# Side-chain swaps in a minibinder against ribosomal protein bS16

The helical site on small ribosomal subunit protein bS16 posed a mixed chemical problem. Arginines and lysines lay beside leucines and alanines, so a binder had to cover nonpolar surface while leaving charged groups with water or a partner.

The target sequence: MAVKIRLRREGRKKTPMYRIVVADSKAPRDGRFIEILGQYQPRGGENAIALKADRVNHWLNVGALPTDTVRSLLRRAGILKARHEARLAAKLQAAAVALPSGEA

The starting design, a helical minibinder of 92 residues: SKEIEKKFKKLAKKTAKEVLKKYPKRFAKNKKKRSALEGFAFDLLNIYDNYDESDDEKLADRQFDKLVKKYSKVFTPKEMLIILKRAFKNAD

Folding the sequences together gives this model.
Amino acid sequence: MAVKIRLRREGRKKTPMYRIVVADSKAPRDGRFIEILGQYQPRGGENAIALKADRVNHWLNVGALPTDTVRSLLRRAGILKARHEARLAAKLQAAAVALPSGEA
Amino acid sequence: SKEIEKKFKKLAKKTAKEVLKKYPKRFAKNKKKRSALEGFAFDLLNIYDNYDESDDEKLADRQFDKLVKKYSKVFTPKEMLIILKRAFKNAD
Repeated sequence: MAVKIRLRREGRKKTPMYRIVVADSKAPRDGRFIEILGQYQPRGGENAIALKADRVNHWLNVGALPTDTVRSLLRRAGILKARHEARLAAKLQAAAVALPSGEA
Repeated sequence: SKEIEKKFKKLAKKTAKEVLKKYPKRFAKNKKKRSALEGFAFDLLNIYDNYDESDDEKLADRQFDKLVKKYSKVFTPKEMLIILKRAFKNAD
């Protein structure tokens, strides 16, 4: 099953609002979705992006593909940077715990 | 950009000072480690920023592996982890 993370239009003409949703890749853009991950209000200023970080990370971990617009929102919210940090830390942790050779 | 570079230089300097203060015997007494600490922190922050812009995980992994190799004769993996966690906390 191919799933994407994309915007679903919800607001009115004067007050645009989007939900950030997980949906089957074949589903219509503004149709059915699997899960709501947050909201995006272009006119919301510093509160423009609201995300459920744990749910976003879950879906990214299982291979959901964000659209370019959603990826930009995830970047603005710091999600992508936090994931990058965790990945690099994990690489060094694995290297630090490497089994000693020749000591058995 | 020049503004981001200045920010990362300040963060790297802050990171180096904090690590030296917290782990003086491990980093401050070793001249080679002491002198390399700010540069390593700066390079980590640059990989961090480049990944955010490129979104290319394979490239980021290669850049990181090159950085680790560059400093492997100076820092152990455990020491690199100490510096990395502090640098990323300061950038957050």

All structures were modelled, so every effect on binding is a prediction rather than a measurement.

## 1. Asp52 to Gln, Glu57 to Asp

Swapping binder Asp52 to Gln and Glu57 to Asp left predicted binding essentially unchanged. On helix 3, Gln52 hydrogen-bonded to target Arg75 but lacked aspartate's salt bridges to Arg75 and Lys81. On helix 4, the shorter Asp57 still paired with target Arg87. The starting design remained the current lead.

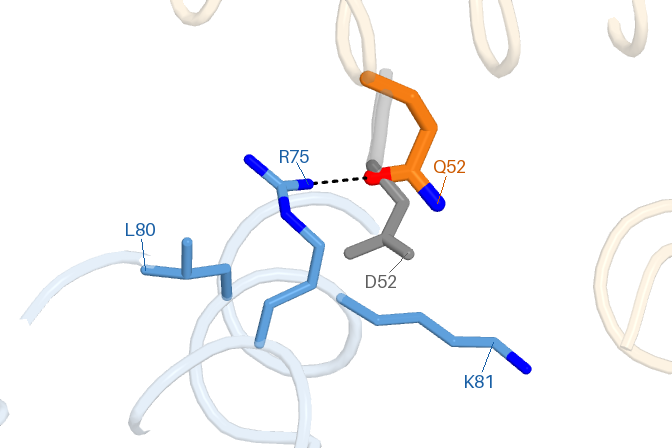
Asp52 to Gln, with the old side chain gray, the new one orange, and target Arg75, Leu80 and Lys81 blue. Each close-up shows one of several predicted models, with close polar atoms joined by dashes; some don't hold up in repeat predictions, and the text doesn't count them.

## 2. Ile47 to Val, Glu53 to Asp

With Ile47 to Val and Glu53 to Asp, computed binding stayed about level. Shortening these helix 3 residues removed only glancing contacts with target His84 and Arg75, respectively. Binder Glu57 also stopped resting against target Arg87.

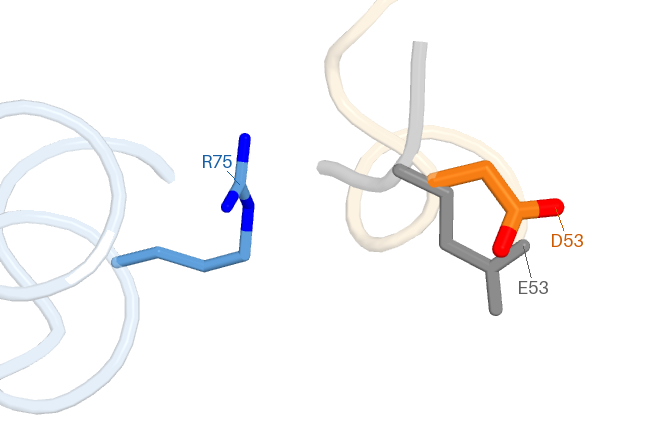
Glu53 to Asp, shown with target Arg75.

## 3. Lys7 to Glu

Lys7 to Glu made no appreciable difference to predicted binding. Neither side chain held a lasting contact with the target from helix 1, which probably explained why a charge reversal was tolerated.

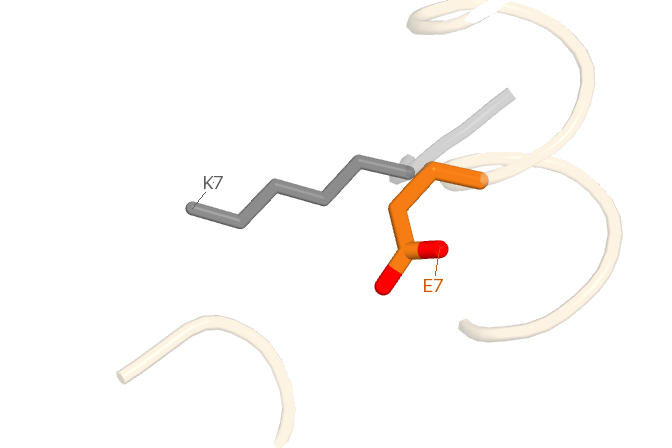
Lys7 to Glu, with no target residue near enough to draw.

## 4. Met80 to Arg, Phe88 to Asn

Met80 to Arg with Phe88 to Asn was predicted to destabilize the complex. From helix 5, the methionine had covered target Leu92, and the phenylalanine target Glu85 and Leu88. The variant could not be placed reliably. Polar replacements plausibly suited those leucines poorly, though neither swap was tested alone.

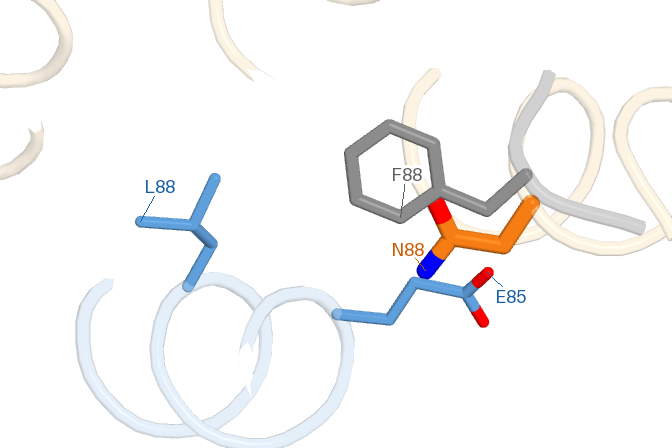
Phe88 to Asn, laid onto the earlier design's pose beside target Glu85 and Leu88.

## 5. Asp55 to Gln, Asp65 to Tyr

Computed binding went down with Asp55 to Gln and Asp65 to Tyr. Binder Asp55, in a loop, had formed a salt bridge with target Arg71, and Asp65, on helix 4, with target Lys91. Removing acids opposite a basic surface may have been the cost, but the variant's pose was too uncertain to tell.

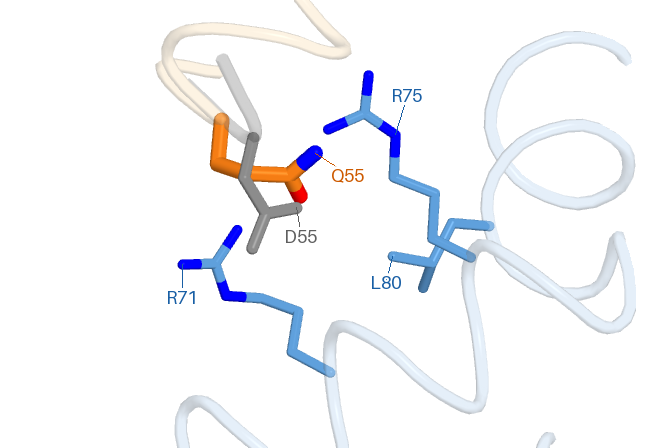
Asp55 to Gln, with target Arg71, Arg75 and Leu80.

## 6. Leu84 to Ile

Changing binder Leu84 to Ile gave a predicted loss. This helix 5 leucine had nestled among target Leu88, Ala89 and Leu92, and no dependable pose emerged without it. Isoleucine is equally large but branches nearer the backbone, so shape seemed to matter here beyond hydrophobicity.

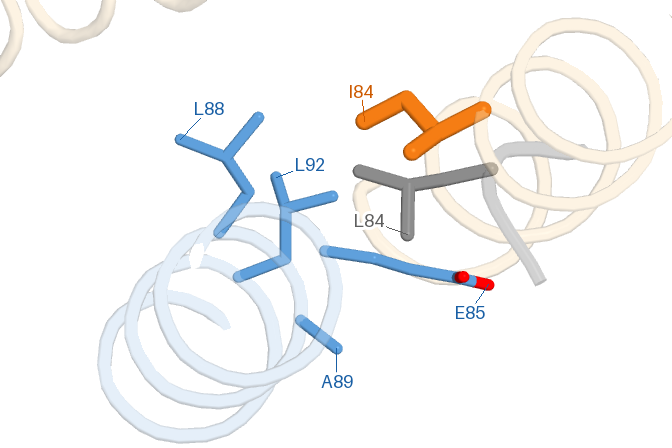
Leu84 to Ile, with target Glu85, Leu88, Ala89 and Leu92.

## 7. Glu57 to Ser, Phe88 to Leu

Glu57 to Ser with Phe88 to Leu roughly tied the current lead by the score. Serine lost the salt bridge to target Arg87, while the new leucine reached target Glu85 but no longer target Leu88. Binder Asp52 also lost its bridge to target Lys81. These interactions appeared dispensable in this setting.

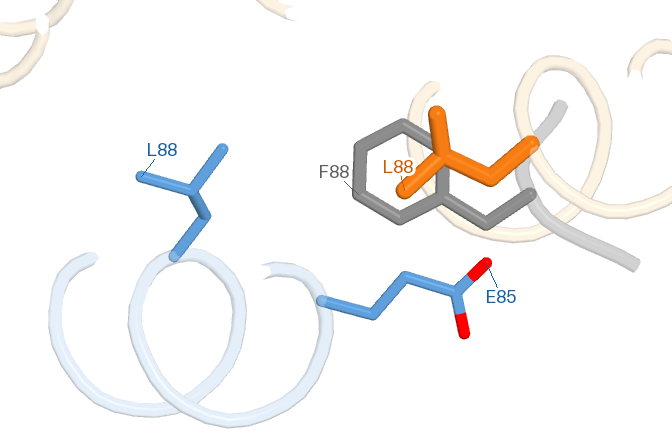
Phe88 to Leu, beside target Glu85 and Leu88.

## 8. Asp52 to Leu

Asp52 to Leu was predicted to stabilize the complex, and this variant became the current lead. Leucine gave up the salt bridges to target Arg75 and Lys81, lay against target Arg75 and Leu80, and made a backbone hydrogen bond to target Arg71. Elsewhere, binder Tyr51 reached target Leu80 and binder Asp92 paired with target Lys81, while binder Phe88 left target Leu88. Since glutamine had removed the same charge without benefit, added nonpolar contact was the likelier cause.

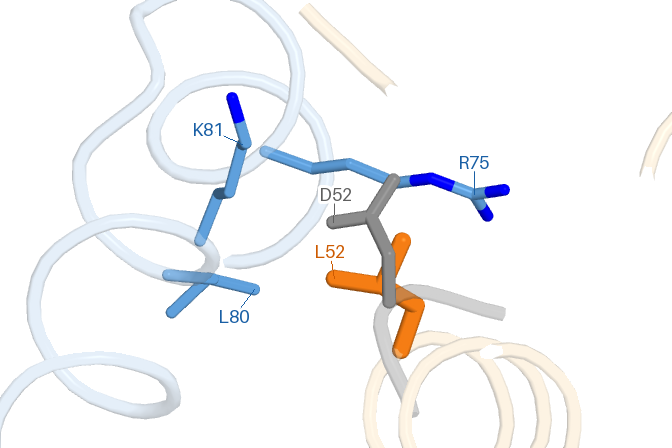
Asp52 to Leu, with target Arg75, Leu80 and Lys81.

## 9. Ser54 to Thr, Asp55 to Gly

Predicted binding improved with Ser54 to Thr and Asp55 to Gly, and both were carried forward. Where helix 3 ran into a loop, Ser54 had made no lasting target contact and Asp55 had leaned on target Arg71, which both replacements merely grazed. Binder Tyr51, however, gained a hydrogen bond to the backbone of target Leu80. The benefit may have been indirect, through an adjustment of the helix end.

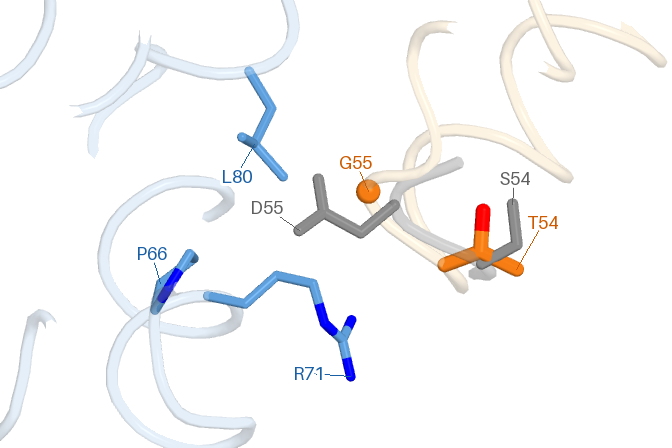
Ser54 to Thr and Asp55 to Gly, with target Pro66, Arg71 and Leu80.

## 10. Pro77 to His

Pro77 to His left computed binding about where it was and was not kept. On helix 5, proline had met target Ala95, Ala96 and Leu99, whereas histidine met Leu92 and Ala95. Binder Asp92 also settled against target Lys81. The exchange looked roughly even.

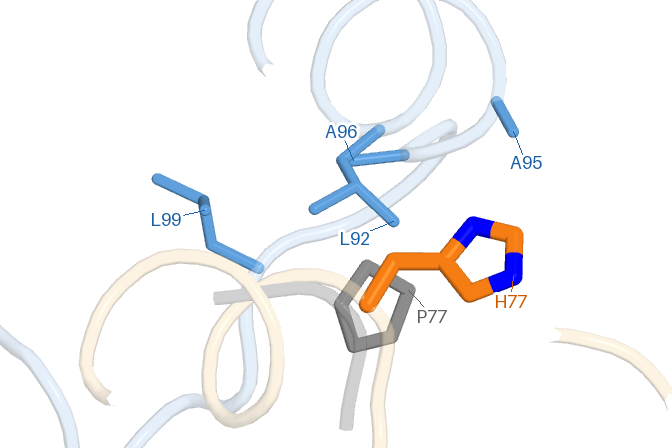
Pro77 to His, with target Leu92, Ala95, Ala96 and Leu99.

## 11. Ala60 to Glu, Met80 to Ser

The variant with Ala60 to Glu and Met80 to Ser was inferior by the score. Where alanine had only brushed the target from helix 4, glutamate hydrogen-bonded to target His84, bridged to Arg87 and touched Leu88. Binder Ser80 still reached target Leu92, but binder Tyr51 lost its hydrogen bond. Partly burying a charge, or losing methionine's nonpolar bulk, may have outweighed the new contacts.

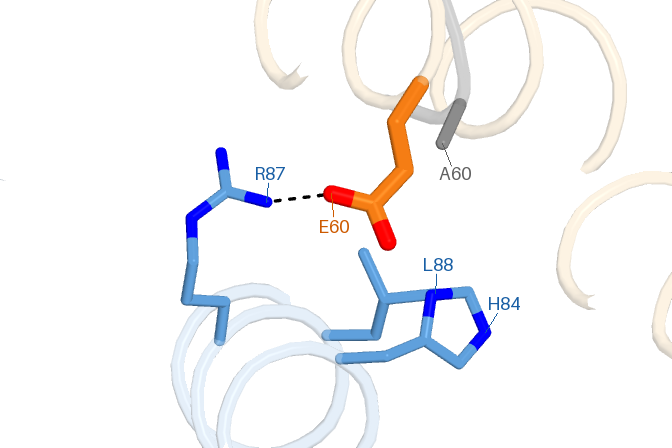
Ala60 to Glu, with target His84, Arg87 and Leu88.

## 12. Tyr51 to Glu, Phe64 to Leu

Tyr51 to Glu and Phe64 to Leu brought a large predicted loss. Tyrosine had covered target Leu80 and His84, whereas glutamate made polar links to target His84 and Arg87. On helix 4, phenylalanine had lain across target Leu88, Lys91 and Leu92, but leucine only skimmed the surface. The polar links apparently could not replace the aromatic coverage, although each ring's share remained unknown.

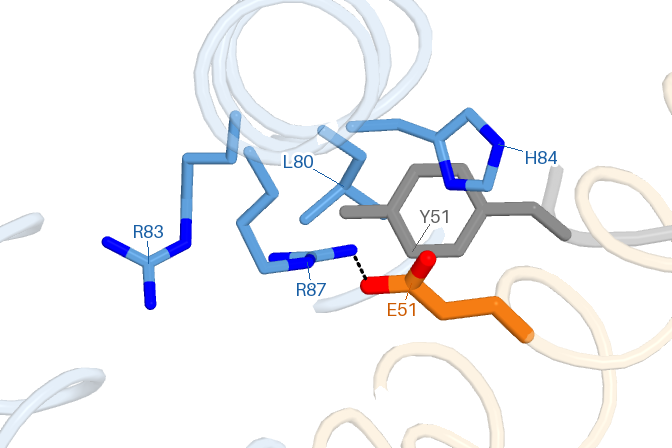
Tyr51 to Glu, with target Leu80, Arg83, His84 and Arg87.

## 13. Leu52 to Phe

With Leu52 to Phe, computed binding went down sharply. Both side chains rested on target Arg75, so the contacts did not explain the drop. Perhaps the larger, rigid ring fitted less comfortably.

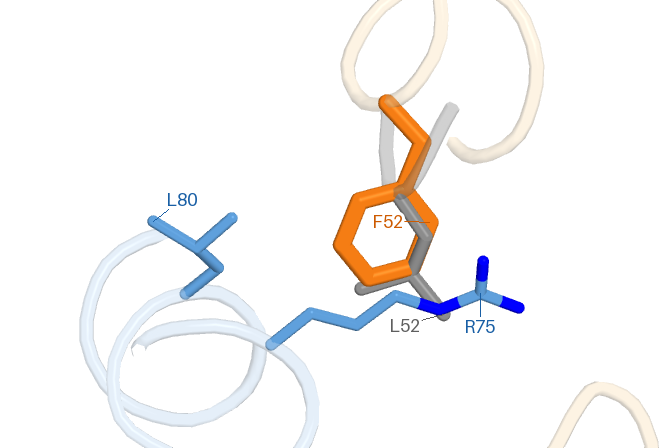
Leu52 to Phe, beside target Arg75 and Leu80.

## 14. Val68 to Trp, Phe88 to Met

Val68 to Trp with Phe88 to Met produced a predicted gain, and both entered the current lead. From helix 4, valine had scarcely reached target Leu92, while tryptophan spread over Lys91, Leu92 and Ala95. Methionine preserved the backbone hydrogen bond to target Lys81 and the contacts with His84 and Glu85, and now also lay along Lys81. Binder Leu84 regained target Ala89. Broader coverage probably helped, but neither swap could be credited separately.

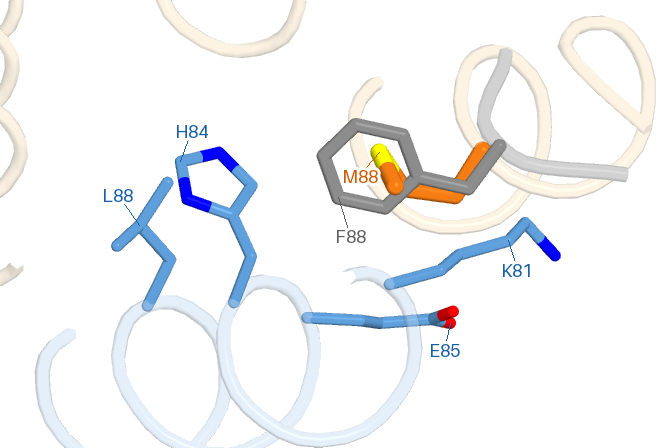
Phe88 to Met, with target Lys81, His84, Glu85 and Leu88.

## 15. Met88 to Tyr, Asp92 to Tyr

Met88 to Tyr and Asp92 to Tyr greatly reduced predicted binding. Tyr88 hydrogen-bonded to target His84 but lost methionine's hold on target Lys81. At the binder's C terminus, Tyr92 hardly reached that lysine, which aspartate had held in a salt bridge. Releasing it from both positions was a plausible cause.

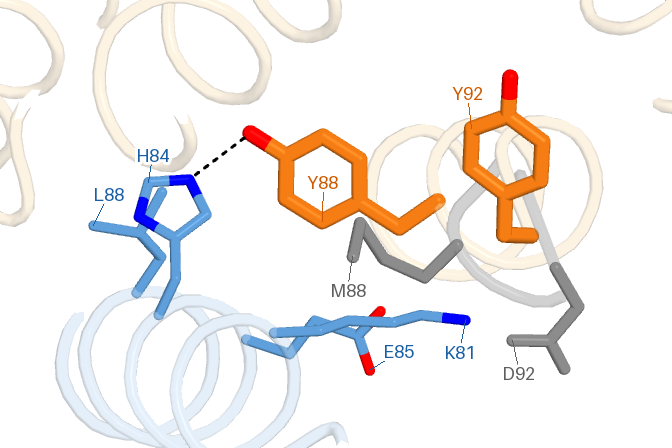
Met88 to Tyr and Asp92 to Tyr, with target Lys81, His84, Glu85 and Leu88.

## 16. Tyr48 to Glu, Leu52 to Phe

Tyr48 to Glu with Leu52 to Phe was predicted to destabilize the complex severely. On helix 3, Glu48 replaced tyrosine's packing against target Lys81 with a salt bridge. Phe52 kept target Arg75 but lost Leu80 and the backbone hydrogen bond to Arg71. Because Phe52 alone had already fared very poorly, the glutamate's effect could not be judged.

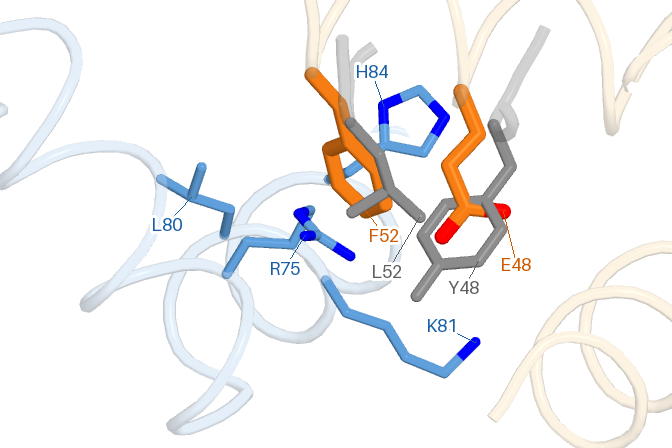
Tyr48 to Glu and Leu52 to Phe, with target Arg75, Leu80, Lys81 and His84.

## 17. Asp61 to Tyr, Asp92 to Tyr

Asp61 to Tyr and Asp92 to Tyr reduced predicted binding. On helix 4, Tyr61 touched target Leu88 and Lys91 but gave up the salt bridge to Arg87, and binder Tyr92 again lost the bridge to target Lys81. The added ring surface seemed a poor trade for those charge pairs.

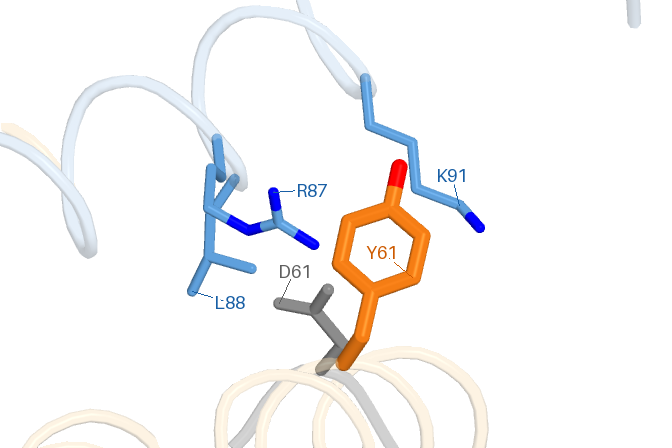
Asp61 to Tyr, with target Arg87, Leu88 and Lys91.

## What the target wants from a binder

The best design was variant 14, which carried Asp52 to Leu, Ser54 to Thr, Asp55 to Gly, Val68 to Trp and Phe88 to Met. It was far superior to the start by the score, and its interface was modelled with confidence.

Its sequence: SKEIEKKFKKLAKKTAKEVLKKYPKRFAKNKKKRSALEGFAFDLLNIYDNYLETGDEKLADRQFDKLWKKYSKVFTPKEMLIILKRAMKNAD

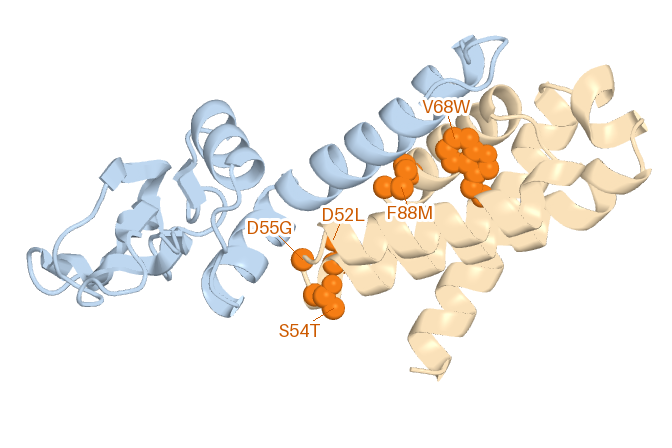
The whole final complex, with the target pale blue, the binder pale orange, and side chains differing from the start as orange spheres.

The predictions favored a nonpolar face over target Leu88, Ala89, Leu92 and Ala95, supplied by binder Phe64, Trp68, Pro77, Met80, Leu81 and Leu84. Nearby, they favored the aromatic binder residues Tyr48 and Tyr51 around target Leu80, Lys81 and His84, with leucine at binder position 52, followed closely by Thr54 and Gly55.

Around these patches, the preferred design matched acids to target bases: binder Asp61 to Arg87, Asp65 to Lys91, and Asp92 to Lys81, which flexible binder Met88 also held. These acids were only changed in paired swaps, so their individual worth was uncertain, while the acid at binder position 57 appeared optional.

The clearest things to avoid in the binder were phenylalanine at 52 and isoleucine at 84, each a predicted loss by itself. Paired swaps also argued, less directly, against polar residues at 80, tyrosine at 92, and giving up the rings at 51 and 64 together, even when a new salt bridge appeared in return.